Our target is a fatty acid metabolism regulator protein from Desulfovibrionaceae, with this sequence: MKEDSAKEQRILDTAAELFSRQPFHKVLLSDVARAAAVGKGTLYLYFKSKDDLYFAVLFREFSTLIDSMRRFLDENALGPGEQLAGVVRILAEHFHTTSFNMELLGSVITCPVTDEWKQLRADLWDLFARIIRRGIDKGVFRDEAPDLTARYISGLVRAVCLFAPANADLDSVCRHASGFVLRGLALER

We start from a minibinder of 93 residues: MSEEIRRRMAEAKRAVRRAQRAAMRVHDDGGSSPQEKFDADSAFDRAYKVAVDVLFEALEEVNAAGGTDDEYDELERYYEDLFGLYPELVLHR

A model of the two together, with the target as the first chain:
């Protein structure tokens, strides 16, 4: 059990490294097995295909991202605007540092629609929606559809991080994205 | 790995290749409608999904029998052959 979890994590670490250095089509499961020092049968016990392994790496990274946002919110006594700007930055840093992107492969590889992936996405949206609702309760935000706005924010941040002009730096992108969102939630519209 | 599964894998891969060639022909034809292009792409996607399903059945059989490195290598080659057909079609679109 503990050894199985540690071995799975070693495979995921190795896969994340290889996917970060090469295009998806150049990574082989046999290379991952070799680099992780596990047998091919052992790797296939955990992951039935390259797609499965790729999405398992992404799932772990996205889970870690959400945990980081939760820790940020738990550890800091901030107003709703500052909370929103902080989690926007954490999300933007994730997209900025991740070397591969699910949408780059979306036309070839179908993202899993499993209950666990649905819950993971819902956890992110709920996190944003709760900040928005707190801002409404405190009289600093106005929004008729916090759940819909939560989806807009996550999509906006991903799009701008993936397609930002070459000369835009992370701090500039984060400040602009946060300002844009906060202006949309402002009482004085 | 059973001869039955190998036969099904080979047949499914041939079907994917046939569907790929048909879709590329439709996309290369200047007279093809958007609906004809969509239908051809959908046929390829269906064939591809069938081939992936056969691959997963083969993997289950190999795992249950305590598979050899050669058998896992065969499954890997099958997967990579199928995947190679997909990007060529997407880029051609």
């Amino acid at each position: 059990m503990k050894e199985d979890s540690a071995k799975e994590q070693r495979i995921l670490d190795t896969a994340a490294e290889l996917f970060s250095r090469q295009p998806f089509h150049k990574v082989l499961l046999s290379d991952v097995a070799r680099a992780a020092a596990v047998g091919k049968g052992t790797l296939y016990l955990y992951f039935k295909s390259k797609d499965d392994l790729y999405f398992a790496v992404l799932f772990r990274e996205f889970s870690t991202l959400i945990d980081s946002m939760r820790r940020f919110l738990d550890e800091n006594a901030l107003g709703p605007g500052e909370q929103l700007a902080g989690v926007v930055r954490i999300l933007a840093e994730h997209f900025h540092t991740t070397s591969f992107n699910m949408e780059l492969l979306g036309s070839v590889i179908t993202c899993p629609v499993t209950d666990e992936w649905k819950q993971l996405r819902a956890d992110l949206w709920d996190l944003f929606a709760r900040i928005i609702r707190r801002g409404i309760d405190k009289g600093v935000f106005r929004d008729e559809a916090p759940d819909l706005t939560a989806r807009y924010i996550s999509g906006l941040v991903r799009a701008v991080c993936l397609f930002a002009p070459a000369n835009a730096d992370l701090d500039s992108v984060c400040r602009h994205a946060s300002g844009f969102v906060l202006r949309g939630l402002a009482l004085e519209r | 790995m059973s001869e039955e599964i190998r036969r099904r894998m080979a047949e499914a891969k041939r079907a994917v290749r046939r569907a790929q060639r048909a879709a590329m022909r439709v996309h290369d034809d200047g007279g093809s409608s958007p609906q004809e292009k969509f239908d051809a792409d959908s046929a390829f996607d269906r064939a591809y999904k069938v081939a992936v399903d056969v691959l997963f059945e083969a993997l289950e059989e190999v795992n249950a029998a305590g598979g050899t490195d050669d058998e896992y290598d065969e499954l890997e080659r099958y997967y990579e052959d199928l995947f190679g057909l997909y990007p060529e079609l997407v880029l051609h679109r």

The site on the target is mostly helical. One stretch runs from Phe24 to Ser30, another from Lys40 through Tyr44 to Asp51, and a nonpolar patch includes Val108 and Ile109. The binder meets these with its second and third helices. Each step changes the running best, and every structure and binding outcome we discuss is computed rather than measured.

We begin with F56H, and predicted binding is improved. In the binder's second helix, Phe56 rests against the target's loop residues Lys48 and Ser49, while histidine keeps only the Lys48 contact. A smaller, more polar ring may suit this polar loop, though the contacts alone don't explain the gain. We carry His56 forward.

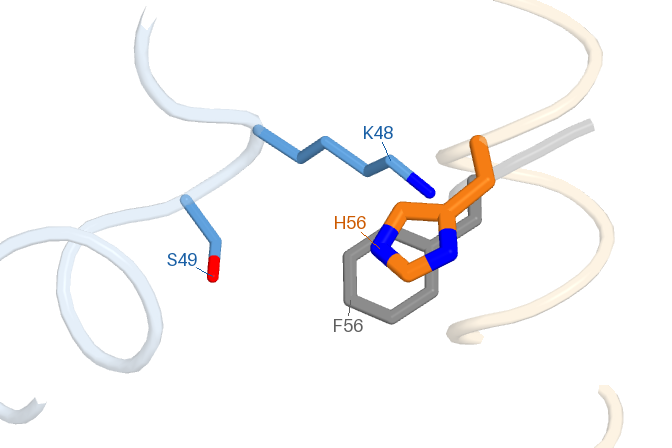
F56H is shown beside target Lys48 and Ser49, with the old side chain gray, the new one orange and the target's residues blue. Dashes in these pictures mark polar contacts in a single prediction; the discussion ignores those that don't recur across predictions.

Next comes L59I/Y79R, which the calculation strongly disfavors. Binder Leu59, in the second helix, lies against target Tyr44 and Lys48. Binder Tyr79, in the third, covers target Ser49, Lys50 and Asp51 and hydrogen-bonds to that aspartate. The variant has no reliable placement. Arginine may be unwelcome beside the target's lysine, but we cannot separate the two swaps.

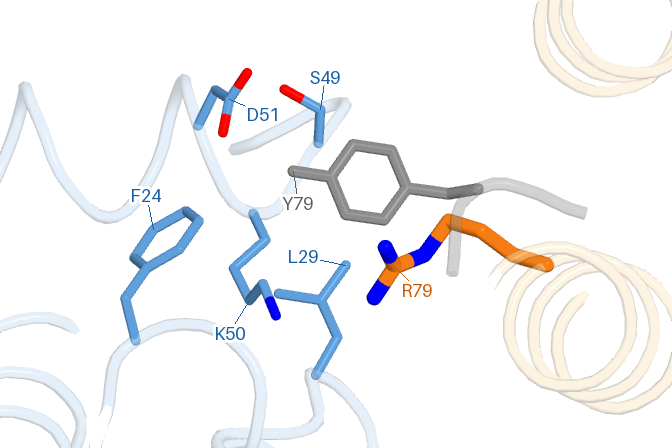
Y79R is shown with target Phe24, Leu29, Ser49, Lys50 and Asp51.

With L59W/D69Q, predicted binding is much weaker. Tryptophan puts a bulky ring where leucine meets target Tyr44 and Lys48, and glutamine removes a third-helix charge that just grazes target Lys40. Crowding or lost attraction could contribute, but the new complex is too uncertain to tell us.

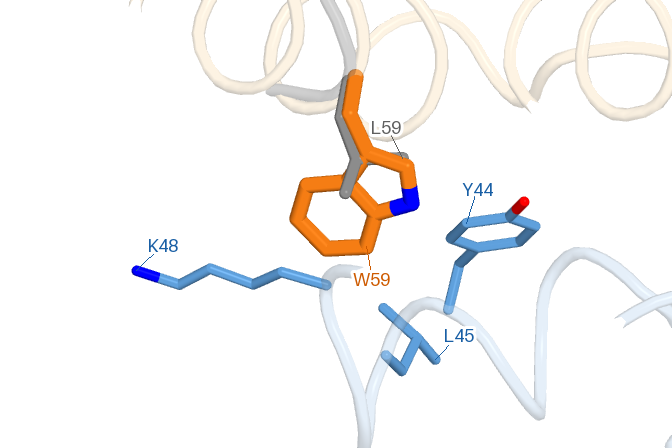
L59W is laid onto the earlier design's pose, near target Tyr44, Leu45 and Lys48.

The step E76D/Y86K is predicted to destabilize the complex severely. Both positions lie in the binder's third helix. Glu76 hydrogen-bonds to the backbone of target Leu29 and Ser30 and to the serine's side chain, while Tyr86 leans on target Val108. No dependable arrangement emerges afterward. Aspartate, one carbon shorter, may not reach those partners, although the lysine swap clouds that reading.

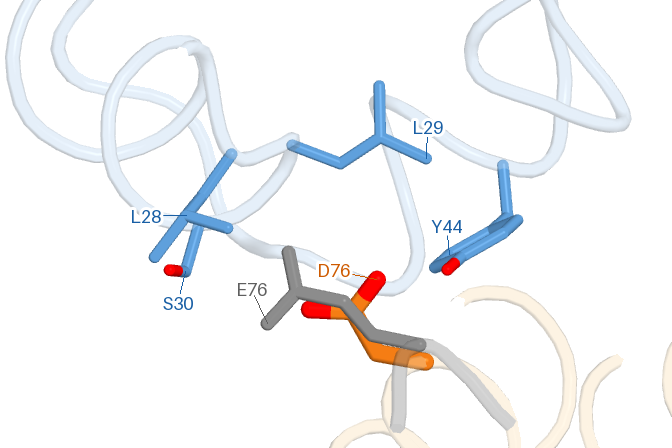
E76D appears with target Leu28, Leu29, Ser30 and Tyr44.

E76H, on its own, sharply reduces predicted binding. The binder can no longer be placed with confidence, and this time a single swap is responsible. We can infer that a rigid histidine ring is a poor stand-in for the flexible glutamate that reaches target Leu29 and Ser30.

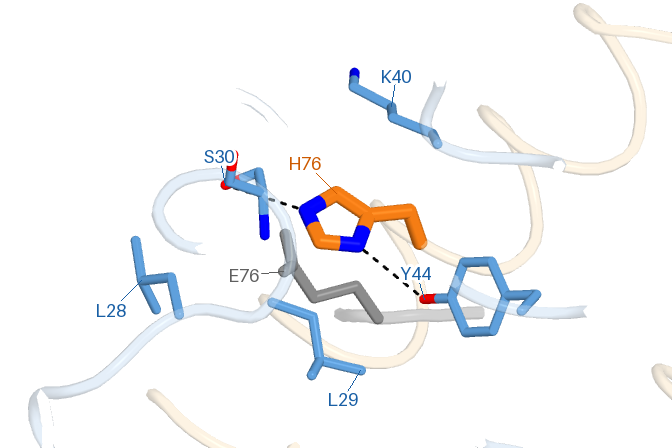
E76H is drawn among target Leu28, Leu29, Ser30, Lys40 and Tyr44.

Now take L59V/E76D, for which predicted binding is weaker. Binder Val59 still touches target Tyr44 and Lys48. Binder Asp76 gives up the bonds to target Leu29 and Ser30, forming instead a salt bridge with Lys40 and a hydrogen bond to Tyr44. Elsewhere, binder Asn63 and Phe83 pick up target Leu45 and His25, respectively. The new contacts apparently fail to repay the lost ones, though the smaller valine may also cost something.

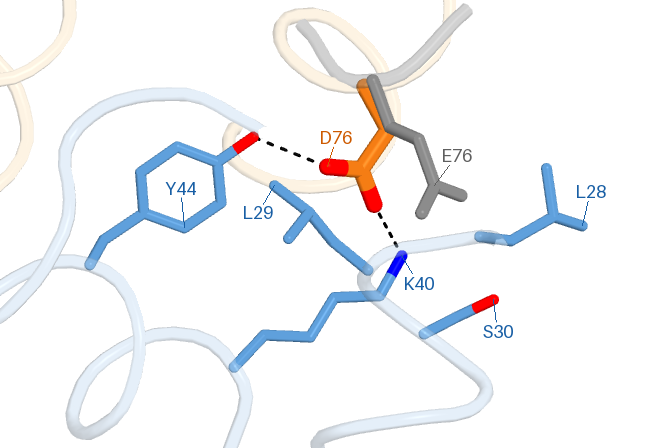
E76D is shown with target Leu28, Leu29, Ser30, Lys40 and Tyr44.

N63E/Y72H is heavily disfavored by the calculation. Asn63, in the binder's second helix, only brushes target Tyr44 and Leu45, whereas Tyr72, in the third, lies across target Lys40, Gly41 and Tyr44. Glycine has no side chain, so it leaves room for a broad ring, and histidine may fill that room poorly. With paired swaps and no trustworthy structure, this remains a guess.

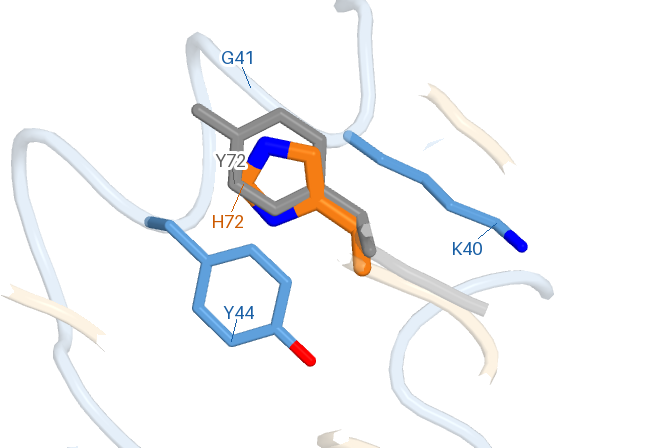
Y72H appears beside target Lys40, Gly41 and Tyr44.

For M9L/H56L, predicted binding is reduced. Position 9, in the binder's first helix, makes no lasting target contact as either residue. At position 56, leucine hardly reaches target Lys48, which histidine rests against. That loosened contact is a plausible cause, but an indirect effect of M9L is possible. The running best still carries only F56H.

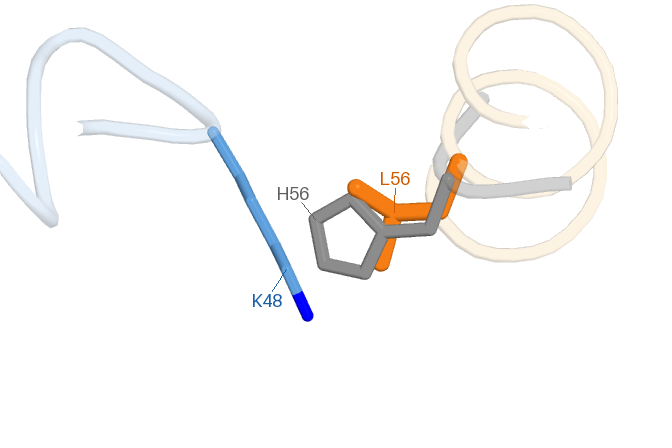
H56L is drawn next to target Lys48.

We turn to E80A/F83P, and predicted binding is far weaker. In the binder's third helix, Glu80 touches target Leu28 and forms a salt bridge with Lys50, while Phe83 nestles among target Phe24, Val108 and Ile109. The variant finds no convincing position. Alanine removes the charge, and proline removes the aromatic ring and tends to break helices, so either swap could do harm.

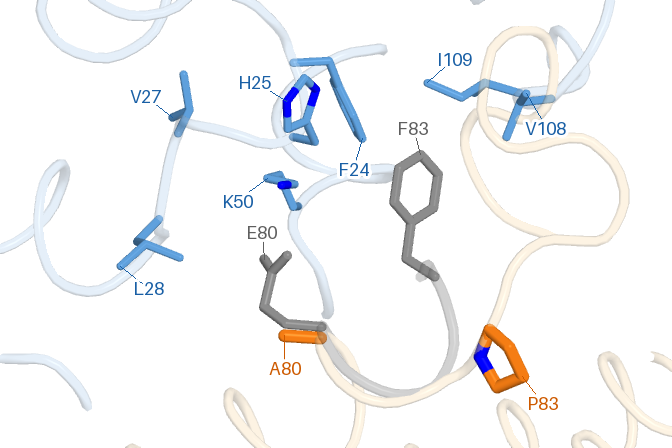
E80A/F83P is laid onto the earlier design's pose, with target residues including Phe24, Leu28, Lys50, Val108 and Ile109.

The single swap Y72Q is predicted to destabilize the complex greatly. The ring that covers target Lys40, Gly41 and Tyr44 gives way to a flexible polar chain, and the binder's placement becomes uncertain. This suggests that the surface wants something flat and largely nonpolar.

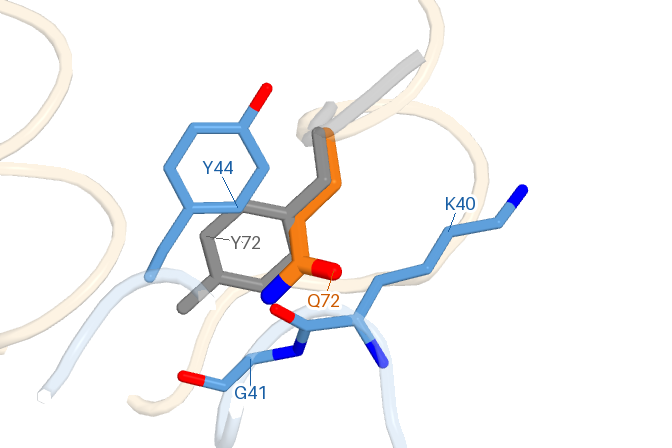
Y72Q is superimposed on the earlier design's pose, beside target Lys40, Gly41 and Tyr44.

With L55Y, predicted binding is stronger. Leu55, in the binder's second helix, has no persistent contact with the target, but tyrosine hydrogen-bonds to the backbone of target Lys48. Its longer reach and polar tip probably account for the gain. Meanwhile, binder Asp69 settles against target Lys40, and binder Tyr79 loses its packing against target Asp51. Tyr55 joins His56 in the running best.

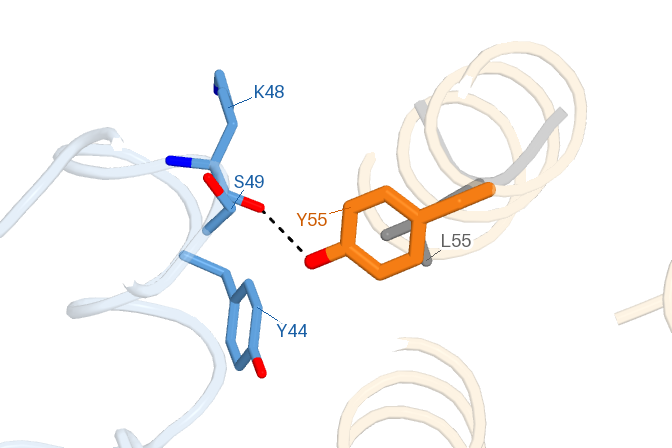
L55Y is shown with target Tyr44, Lys48 and Ser49.

E80A, now alone, is strongly disfavored by the calculation. Alanine keeps neither the contact with target Leu28 nor the salt bridge to Lys50. Binder Glu76 gains packing against target Leu29, and binder Tyr79 regains it against target Asp51, without making up the difference. The glutamate's charge, its length or both seem to matter.

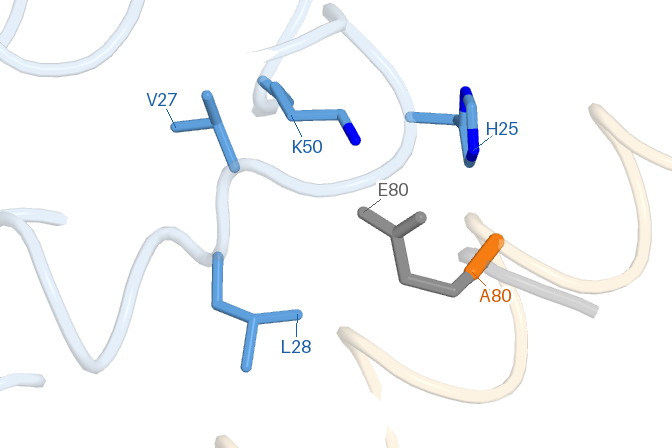
E80A appears with target His25, Val27, Leu28 and Lys50.

The next swap, D69Y, leaves predicted binding greatly reduced. Both aspartate and tyrosine sit against target Lys40, so the contacts don't explain the drop. One possibility is that the lysine's positive charge favors an acidic neighbor even without a salt bridge.

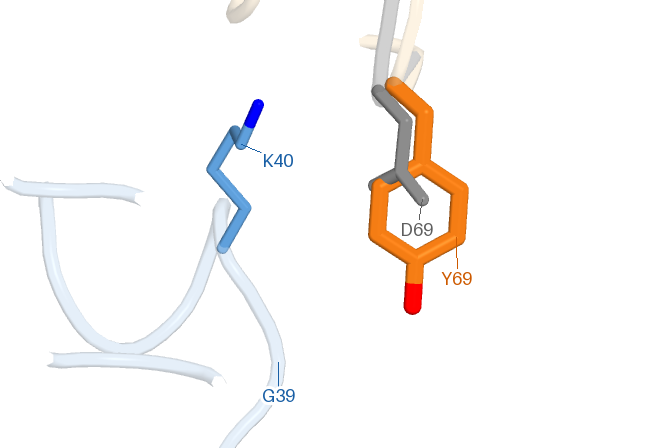
D69Y is drawn beside target Gly39 and Lys40.

Y86K/P87L is predicted to stabilize the complex. In the running best, toward the end of the third helix, Tyr86 only skims target Val108 and Pro87 rests on it. After the swaps, binder Lys86 lies against that valine and hydrogen-bonds to its backbone, while binder Leu87 meets target His25. Lysine offers a nonpolar stem with a hydrogen-bonding tip, and replacing proline may steady the helix. We cannot credit either alone, and both go forward.

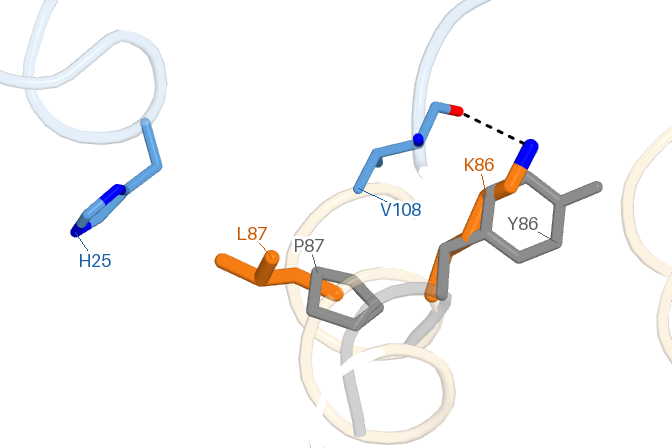
Y86K/P87L is shown with target His25 and Val108.

After V90A, predicted binding is essentially unchanged. Val90, near the binder's C-terminus, contacts target Val108, and the smaller alanine scarcely does. This peripheral contact seems to contribute little, and the running best keeps valine.

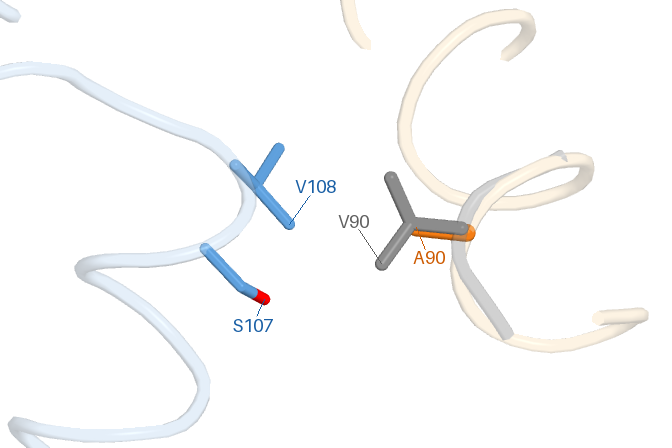
V90A appears beside target Ser107 and Val108.

Y72F is neither clearly favored nor disfavored by the calculation. Phenylalanine covers target Lys40, Gly41 and Tyr44 just as tyrosine does, which suggests that the ring does the work and the hydroxyl is dispensable. Tyrosine stays.

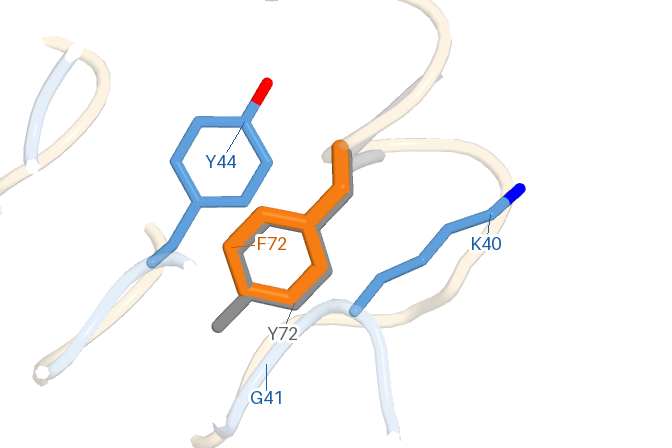
Y72F is drawn with target Lys40, Gly41 and Tyr44.

At the same position, Y72D makes predicted binding much weaker. Without the ring over target Lys40, Gly41 and Tyr44, the binder has no well-defined placement. We might expect an acid to suit the nearby lysine, but charge appears to be no substitute for aromatic packing here.

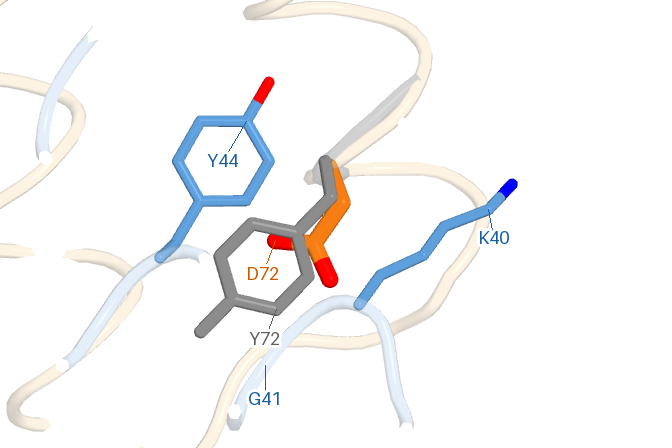
Y72D is laid onto the earlier design's pose, near target Lys40, Gly41 and Tyr44.

With N63L/E76Q, predicted binding stays about the same. Binder Asn63 touches target Leu45, and leucine extends that contact to Tyr44 and Lys48. Binder Gln76 preserves the glutamate's packing against target Leu28 and its hydrogen bonds to Leu29 and Ser30, while binder Val90 picks up target Ser107. Reach and hydrogen bonding may therefore matter more than charge at position 76, although the swaps could offset each other. Neither is kept.

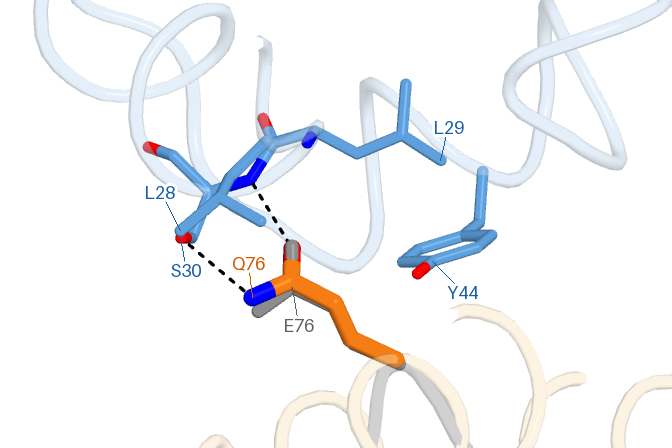
E76Q is shown with target Leu28, Leu29, Ser30 and Tyr44.

The best design overall carries L55Y/F56H/Y86K/P87L, and its predicted binding is far stronger than that of the start. Here is its sequence: MSEEIRRRMAEAKRAVRRAQRAAMRVHDDGGSSPQEKFDADSAFDRAYKVAVDVYHEALEEVNAAGGTDDEYDELERYYEDLFGLKLELVLHR

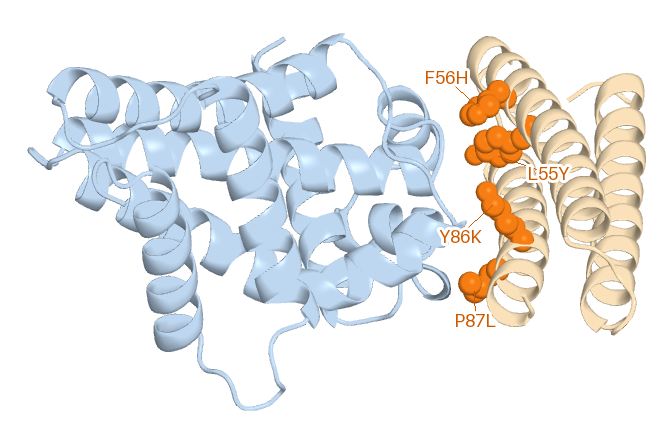
The whole final complex shows the target in pale blue and the binder in pale orange, with side chains that differ from the start as orange spheres.

So what does this target want? The predictions favor an interface centered on the binder's third helix. They call for tyrosine or phenylalanine at position 72, over target Gly41 and Tyr44. At position 76 they favor glutamate, or perhaps glutamine, to reach the backbone of target Leu29 and Ser30, and at position 80 a glutamate to pair with target Lys50. Binder Asp69 is preferred to tyrosine beside target Lys40, which also forms a salt bridge with binder Asp73, a position never varied. The binder's Leu59, Tyr79 and Phe83 add contacts around target Tyr44, Asp51 and Phe24, respectively, though none is tested alone.

Around that center, the predictions favor binder Tyr55 and His56 near the target's Lys48 loop, and the binder pair Lys86 and Leu87 against target Val108 and His25. They argue against trading the ring at binder position 72 for a small or flexible polar group, putting histidine or probably aspartate at 76, and cutting Glu80 back to alanine.